# Fitting a nanobody to a glyoxalase surface

How can a binder cover greasy side chains while accommodating the polar groups scattered among them? This site on a glyoxalase from Actinomycetes poses that problem: it is built largely from β-strands, with aliphatic and aromatic residues lying close to hydroxyls, amides and charges.

Target sequence: MFKTVLTVVEDLAAAKAAWSAILGDPSTDSPYYVGWTDGDHEVGLTPVQDPADKGSVAYWHTSDIDAAMSGVVDAGGSRVKEPQDVGGGRLVAVVADPEGNRIGLIQDPA

Starting nanobody (VHH) sequence: QVQLVESGGGLVQAGDSLRLSCAASGRTDGSYAAGWFRQALGKEREFVAVIMLFFQLSYYTDSVKGRFTISRDNAKNTVYLQMNSLKPEDTAVYYCARTRGRYMGGIDEPESYDYWGQGTQVTVSS

Predicted structure:
Amino acid sequence: MFKTVLTVVEDLAAAKAAWSAILGDPSTDSPYYVGWTDGDHEVGLTPVQDPADKGSVAYWHTSDIDAAMSGVVDAGGSRVKEPQDVGGGRLVAVVADPEGNRIGLIQDPA
Amino acid sequence: QVQLVESGGGLVQAGDSLRLSCAASGRTDGSYAAGWFRQALGKEREFVAVIMLFFQLSYYTDSVKGRFTISRDNAKNTVYLQMNSLKPEDTAVYYCARTRGRYMGGIDEPESYDYWGQGTQVTVSS
Repeated sequence: MFKTVLTVVEDLAAAKAAWSAILGDPSTDSPYYVGWTDGDHEVGLTPVQDPADKGSVAYWHTSDIDAAMSGVVDAGGSRVKEPQDVGGGRLVAVVADPEGNRIGLIQDPA
Repeated sequence: QVQLVESGGGLVQAGDSLRLSCAASGRTDGSYAAGWFRQALGKEREFVAVIMLFFQLSYYTDSVKGRFTISRDNAKNTVYLQMNSLKPEDTAVYYCARTRGRYMGGIDEPESYDYWGQGTQVTVSS
């Protein structure tokens, strides 16, 4: 199920103003990261550091991250970031569809 | 409850490198960010570096960009600060910090962090 979206932007102030018009005041507000939380969901903005990272990644829960990644590759996509433990046994990875649109994956411990 | 212990500080000469370690004990699952702050004598605690754990993104204050690298080893529950090309201006007590969960405030603000170590002194002589 959907968890979080991170959008990597060239102009953080402009993106913050636009998202604030929809979401109100940010929960986290800094020159490096701006975020809104609602329950278990989050919308995040960060300035581009690597141009290849520009754009959005939506993160989705999966019960089997390796199978999900393999399925995307079998459908013509690619692996962008391999699974990494981000704390507490939670694995996070990124794949891309055949057009290069990125999809984030989250696997929590059983 | 999380306890943080810094190590790796010391006295070095300008141009040298040091690696600071921040070992965490207790449950750190749910931490949003882990970071390093420093406090020079007579000054307020200032932001040095932070890693946003879920997104695997790192940020640095301007004066350390290109010289310092924050990283982590989740198997050892440890966050590192690699400090290269040290300058006398880097002399300070270095503190590691972690958030408990979601926060209101900036990731570069000390007030956003719930858990702090006791600090480790770094002294850079010219």

Residues are numbered sequentially along each chain, with no antibody numbering scheme. All structures and effects on binding here come from computation, and none has been tested at the bench. Each round adds mutations to the baseline, the best design so far. Mutated residues always belong to the binder.

## Round 1: Y59P + G105N

In CDR2, Y59 packs against target Y32 and hydrogen-bonds to its backbone and to target T46. In CDR3, G105 pairs backbone to backbone with target S27. What do proline and asparagine do here?

The pair ranks worse. P59 still meets target Y32, but the hydrogen bonds at both positions disappear, and contacts with target V86, T46 and T37 go too. Restricting the backbone at two sites may disturb both loops.

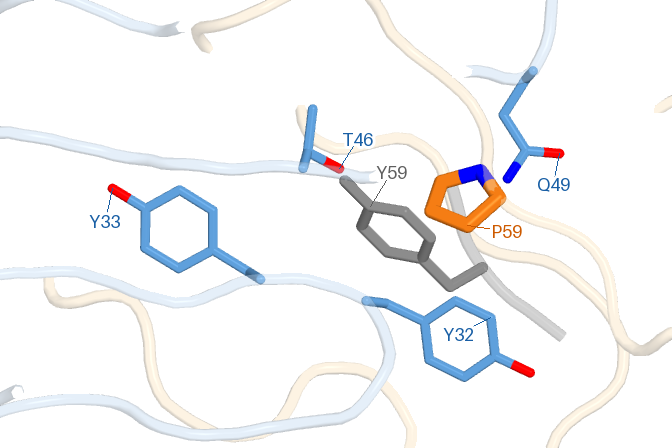
Y59P beside target Y32, Y33, T46 and Q49, with the old side chain gray, the new one orange and target residues blue. In every panel, a dashed line is a polar contact in that particular model; only those that persist from model to model count as bonds in the text.

## Round 2: Q56L + R102Q

Q56 rests on target Q84 and V86. R102 lies near the like charge of target K3, packs on T37 and bonds to the backbone of G39 and D40. How do a greasier 56 and a neutral 102 fare?

They come out behind in the prediction. L56 keeps the same partners, while Q102 finds no lasting contact. Losing arginine's reach probably outweighs any relief from repulsion.

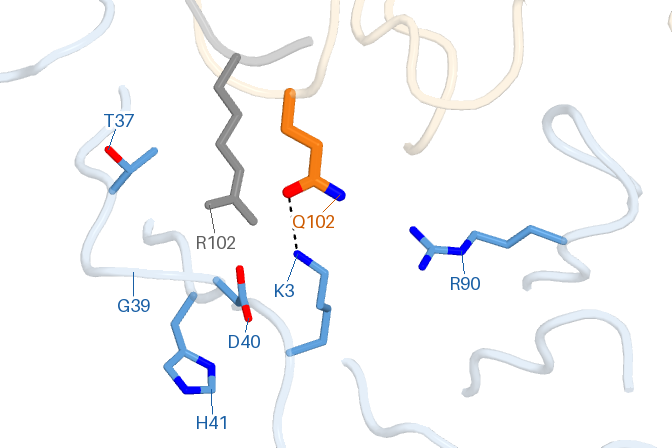
R102Q with target K3, T37, G39 and D40.

## Round 3: Y32F + Q56M + Y59P

The binder's own Y32, in CDR1, only grazes target E42. Q56 meets target Q84 and V86, and Y59 bonds to target Y32 and T46. What follows from making all three nonpolar?

The variant underperforms in silico. F32 reaches target Y33 and M56 adds target V92, but P59 makes no hydrogen bonds and binder S58 loses its backbone bond to target Q49. Proline, shared with round 1, is a plausible culprit.

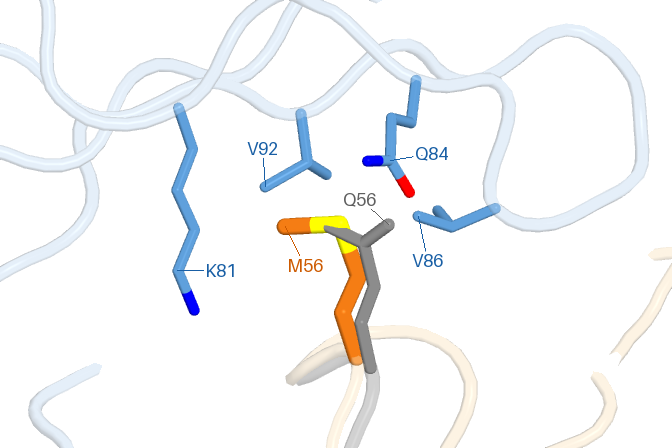
Q56M with target K81, Q84, V86 and V92.

## Round 4: Y59F + Y103F

Y59 packs on target Y32 and makes two hydrogen bonds, while Y103 bonds through its backbone to target T28. Do these tyrosines need their hydroxyls?

The double mutant ranks better and becomes the baseline. F59 keeps its packing without the bonds, and F103 retains its backbone bond while adding packing on T28. The hydroxyls may not have repaid the cost of shedding water. Lost hydrogen bonds at 59 therefore seem insufficient to explain the proline results.

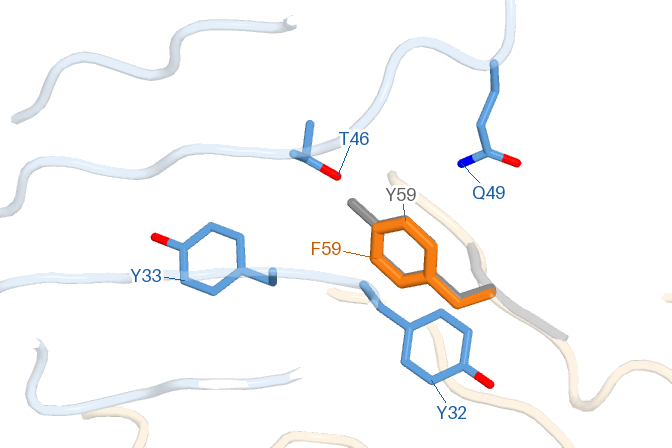
Y59F with target Y32, Y33, T46 and Q49.

## Round 5: F55L + D108E

F55 sits among target T4, L6, Y33 and Y59, and D108 lies against target Y32. How do two substitutions that look conservative perform?

They fall far behind in the prediction, and no reliable pose emerges. Leucine may be unable to fill the space that a flat ring spans, though the longer acid could also contribute.

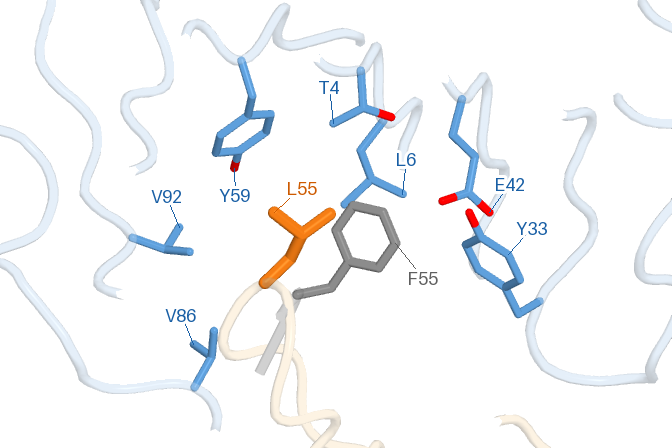
F55L with target T4, L6, Y33 and Y59.

## Round 6: F55Y + S58T + F59L

F55 contacts target T4, L6, Y33 and Y59, S58 bonds through its backbone to target Q49, and F59 leans on target Y32. What comes of reshaping this stretch of CDR2?

The trio is superior by the score and is carried forward as the baseline. Y55 keeps all four partners and adds a hydrogen bond to target Y33. L59 packs on target Y32 and Q49, while T58 only brushes Q49.

The pose also shifts. Binder L57 gains target D53 and F103 gains target T37 and D40, while binder Y32 leaves target E42 and M52 leaves target Y33. A hydroxyl with a ready partner plausibly helps, but the three mutations share the credit.

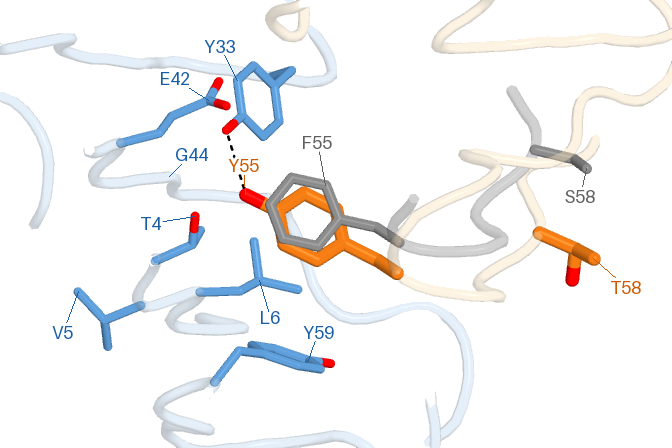
F55Y and S58T, with target T4, L6, Y33 and Y59 among the residues drawn.

## Round 7: F103R + G105Y

F103 now lies across target T37, D40 and E42, and G105 skims target T28 and Y33. How does this partly acidic patch receive a positive charge and a nearby ring?

The change is predicted to impair binding greatly. Y105 packs on target T28, but R103 settles nowhere, and binder R102 loses its salt bridge to target D40. Position 103 seems to need packing more than an opposite charge.

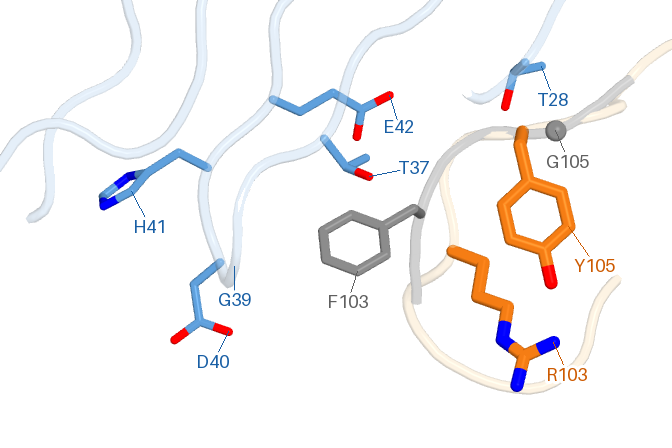
F103R and G105Y with target T28, T37, D40 and E42.

## Round 8: M52T + Y55V

M52 hardly reaches target T46, whereas Y55 touches target T4, L6, Y33 and Y59. What happens with short, branched side chains at both positions?

The design ranks far worse and cannot be placed with confidence. Valine offers neither ring nor hydroxyl, making it the likelier cause, although M52 could help shape the loop.

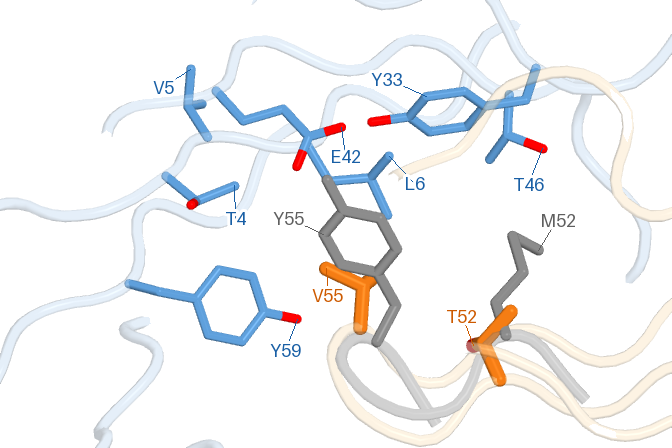
Y55V and M52T laid onto the baseline's pose, near target T4, L6, Y33, T46 and Y59.

## Round 9: F54D + G105I + D108Y

F54 nestles against target Y59, R90, V92 and I106. G105 lightly touches target T28 and Y33, and D108 meets target Y32. What is the effect of an acid near R90 and more bulk in CDR3?

The result is far inferior by the score, with no dependable pose. Aspartate probably suits the nonpolar V92 and I106 poorly, even with an arginine nearby. The CDR3 mutations may add crowding.

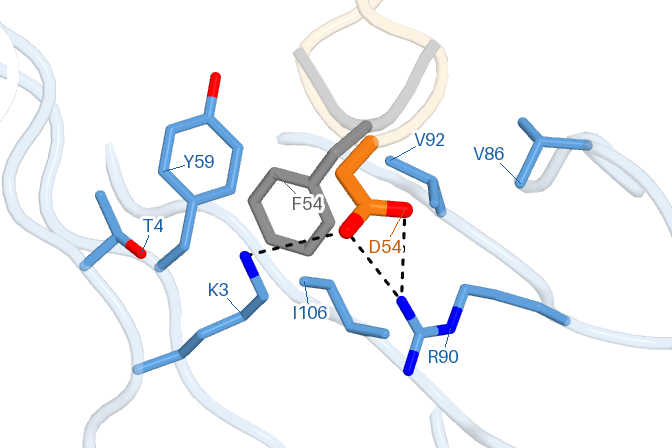
F54D with target Y59, R90, V92 and I106.

## Round 10: Y55F + I107S

Y55 hydrogen-bonds to target Y33, and I107 packs on target Y32. How does the interface respond to removing one hydroxyl and introducing another?

The variant underperforms badly in silico. F55 keeps its packing but loses the Y33 bond, gaining a backbone bond to target K81. S107 only grazes target S30, and binder R102's salt bridge disappears. Since phenylalanine served at 55 in earlier baselines, lost isoleucine packing may be an important part of the drop.

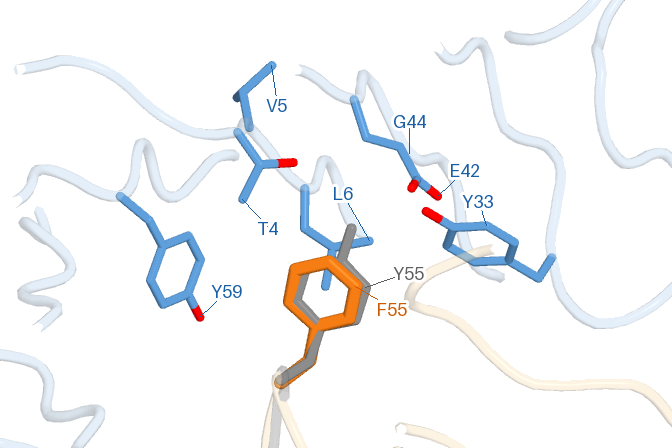
Y55F with target T4, L6, Y33 and Y59.

## Round 11: D29N + L59S

D29, in CDR1, just reaches target G87 and G88, while L59 packs on target Y32 and Q49. How do an amide and a small alcohol compare?

They come out far behind in the prediction, leaving the pose uncertain. Serine probably offers too little nonpolar surface to the target's ring, but D29N is not tested separately.

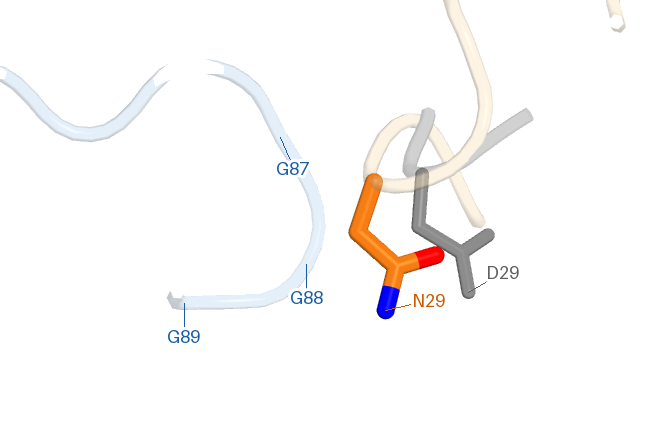
D29N laid onto the baseline's pose, beside target G87, G88 and G89.

## Round 12: L59E + G105E

L59 covers target Y32 and Q49, and G105 lies lightly against target T28 and Y33. What does glutamate do at these two positions?

The pair ranks far worse, and no trustworthy complex forms in the model. Both carboxylates would face uncharged neighbours, so the cost of burying them is a likely reason.

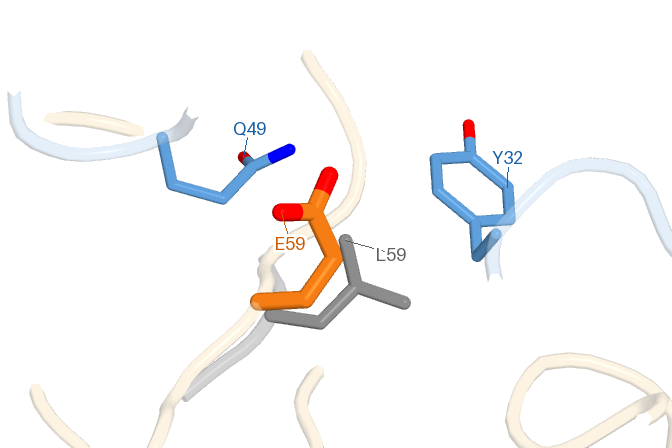
L59E laid onto the baseline's pose, beside target Y32 and Q49.

## Round 13: Y55F + F103Y + D108F

Y55 bonds to target Y33, F103 covers target T37, D40 and E42, and D108 touches target Y32. What if the hydroxyl moves from 55 to 103 and 108 becomes aromatic?

Binding is predicted to suffer greatly, and the placement is unreliable. Two mutations restore starting residues, so D108F is a natural suspect, but there are no dependable contacts to explain the result.

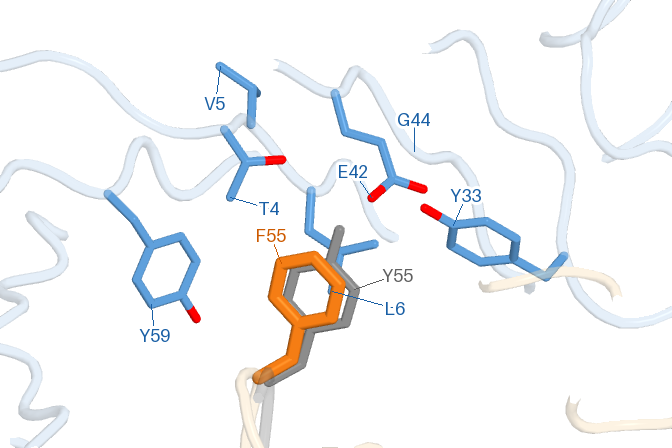
Y55F with target T4, L6, Y33 and Y59.

## Round 14: F54Y + Q56S

F54 packs on target Y59, R90, V92 and I106, and Q56 on target Q84 and V86. How do hydroxyl-bearing residues fare on either side of Y55?

They are far inferior by the score. Y54 touches only target V86 and R90, S56 barely reaches target K81, and binder Y55 loses target Y33. The added hydroxyl may push the ring off its nonpolar seat, while serine removes support beside it.

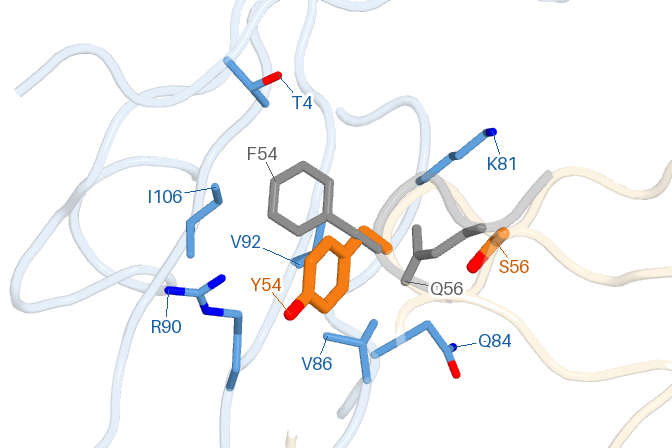
F54Y and Q56S with target K81, Q84, V86, R90, V92 and I106.

## Round 15: F54L + Y55F + F103R

F54 rests on the patch around target V92, Y55 on that around target L6, and F103 on target T37, D40 and E42. What happens when all three rings are altered?

The design falls far behind in the prediction. Its pose shifts: L54 merely brushes target T4, F55 keeps only target T4 and Y59, and R103 has no stable partner. As in round 7, binder R102's salt bridge goes. Weakened packing in both loops probably accounts for the decline.

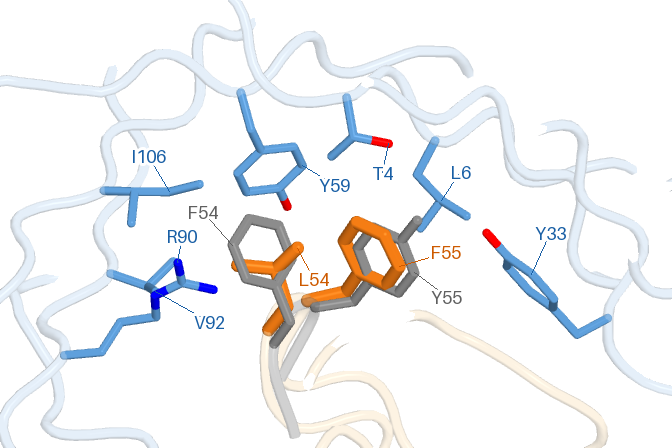
Y55F and F54L with target T4, L6, Y33, Y59, R90, V92 and I106.

## Round 16: Y55K + F103V

Y55 spans target T4, L6, Y33 and Y59, and F103 spans target T37, D40 and E42. Can lysine and valine take over from these rings?

The variant ranks far worse, with no convincing pose. Lysine would bring charge into a largely nonpolar site, and valine is probably too short to cover the surface under F103.

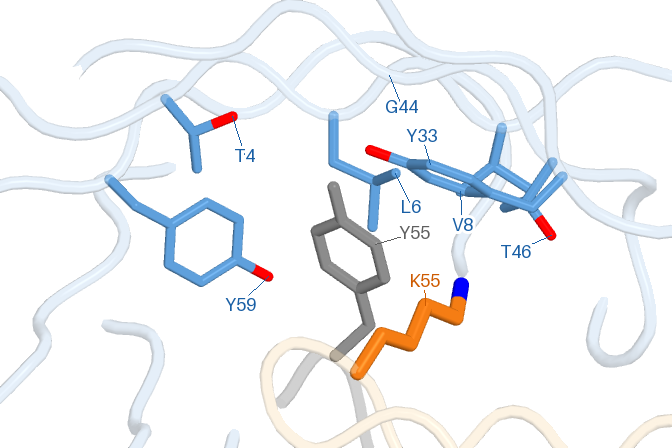
Y55K with target T4, L6, Y33 and Y59.

## Round 17: Y55F + G105P

Y55 both packs on and bonds to target Y33, which G105 grazes along with target T28. What follows from dropping the hydroxyl and stiffening CDR3?

The pair underperforms by a wide margin in silico. F55 holds target T4, L6 and Y59 but loses Y33, while P105 makes the same faint contacts as glycine. The missing Y33 interaction, backbone strain or both may be responsible.

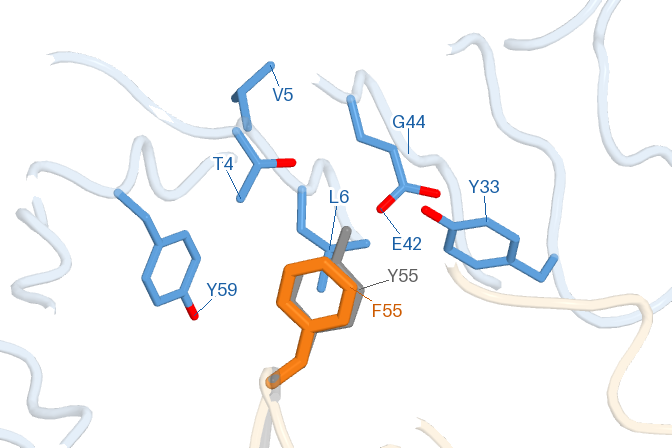
Y55F with target T4, L6, Y33 and Y59.

## The resulting design: F55Y + S58T + Y59L + Y103F

The best design overall comes from round 6 and includes Y103F from round 4. It ranks far better than the start, and its interface is modelled with confidence.

Final sequence: QVQLVESGGGLVQAGDSLRLSCAASGRTDGSYAAGWFRQALGKEREFVAVIMLFYQLTLYTDSVKGRFTISRDNAKNTVYLQMNSLKPEDTAVYYCARTRGRFMGGIDEPESYDYWGQGTQVTVSS

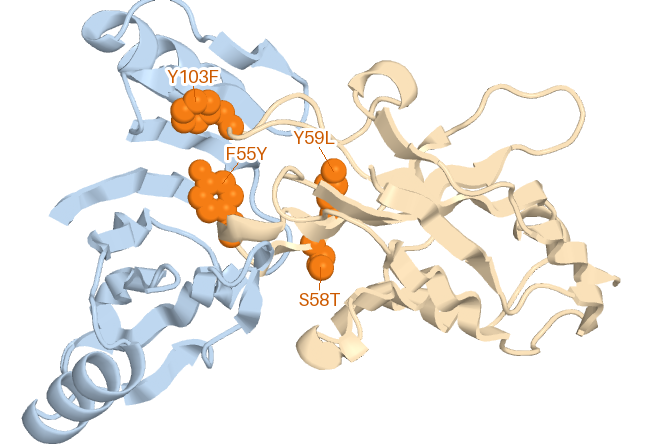
The whole final complex, with the target pale blue, the binder pale orange and side chains that differ from the start shown as orange spheres.

## What this target wants from a binder

Every round changes several residues, so preferences at single positions remain inferences. The predictions favor two adjacent rings in CDR2: F54 against target Y59, R90, V92 and I106, and Y55 against target T4, L6, Y33 and Y59, with a hydrogen bond to Y33. Beside them, Q56 covers target Q84 and V86. Position 59 suits a sizeable hydrophobic side chain, leucine or phenylalanine, against target Y32, which binder F47, I107 and D108 also contact.

In CDR3, the predictions favor R102 for its salt bridge to target D40, and F103 lying across target T37, D40 and E42. Binder M104, never mutated, adds backbone bonds to target T28 and E42. Glycine is the safest choice at 105, since every design replacing it ranks worse despite how little it touches.

The predictions argue against shrinking or charging the rings at 54, 55 and 103, against proline, serine or glutamate at 59, and against shortening R102 or I107. Hydroxyls need judging site by site: the favored design has one at 55 and none at 54, 59 or 103.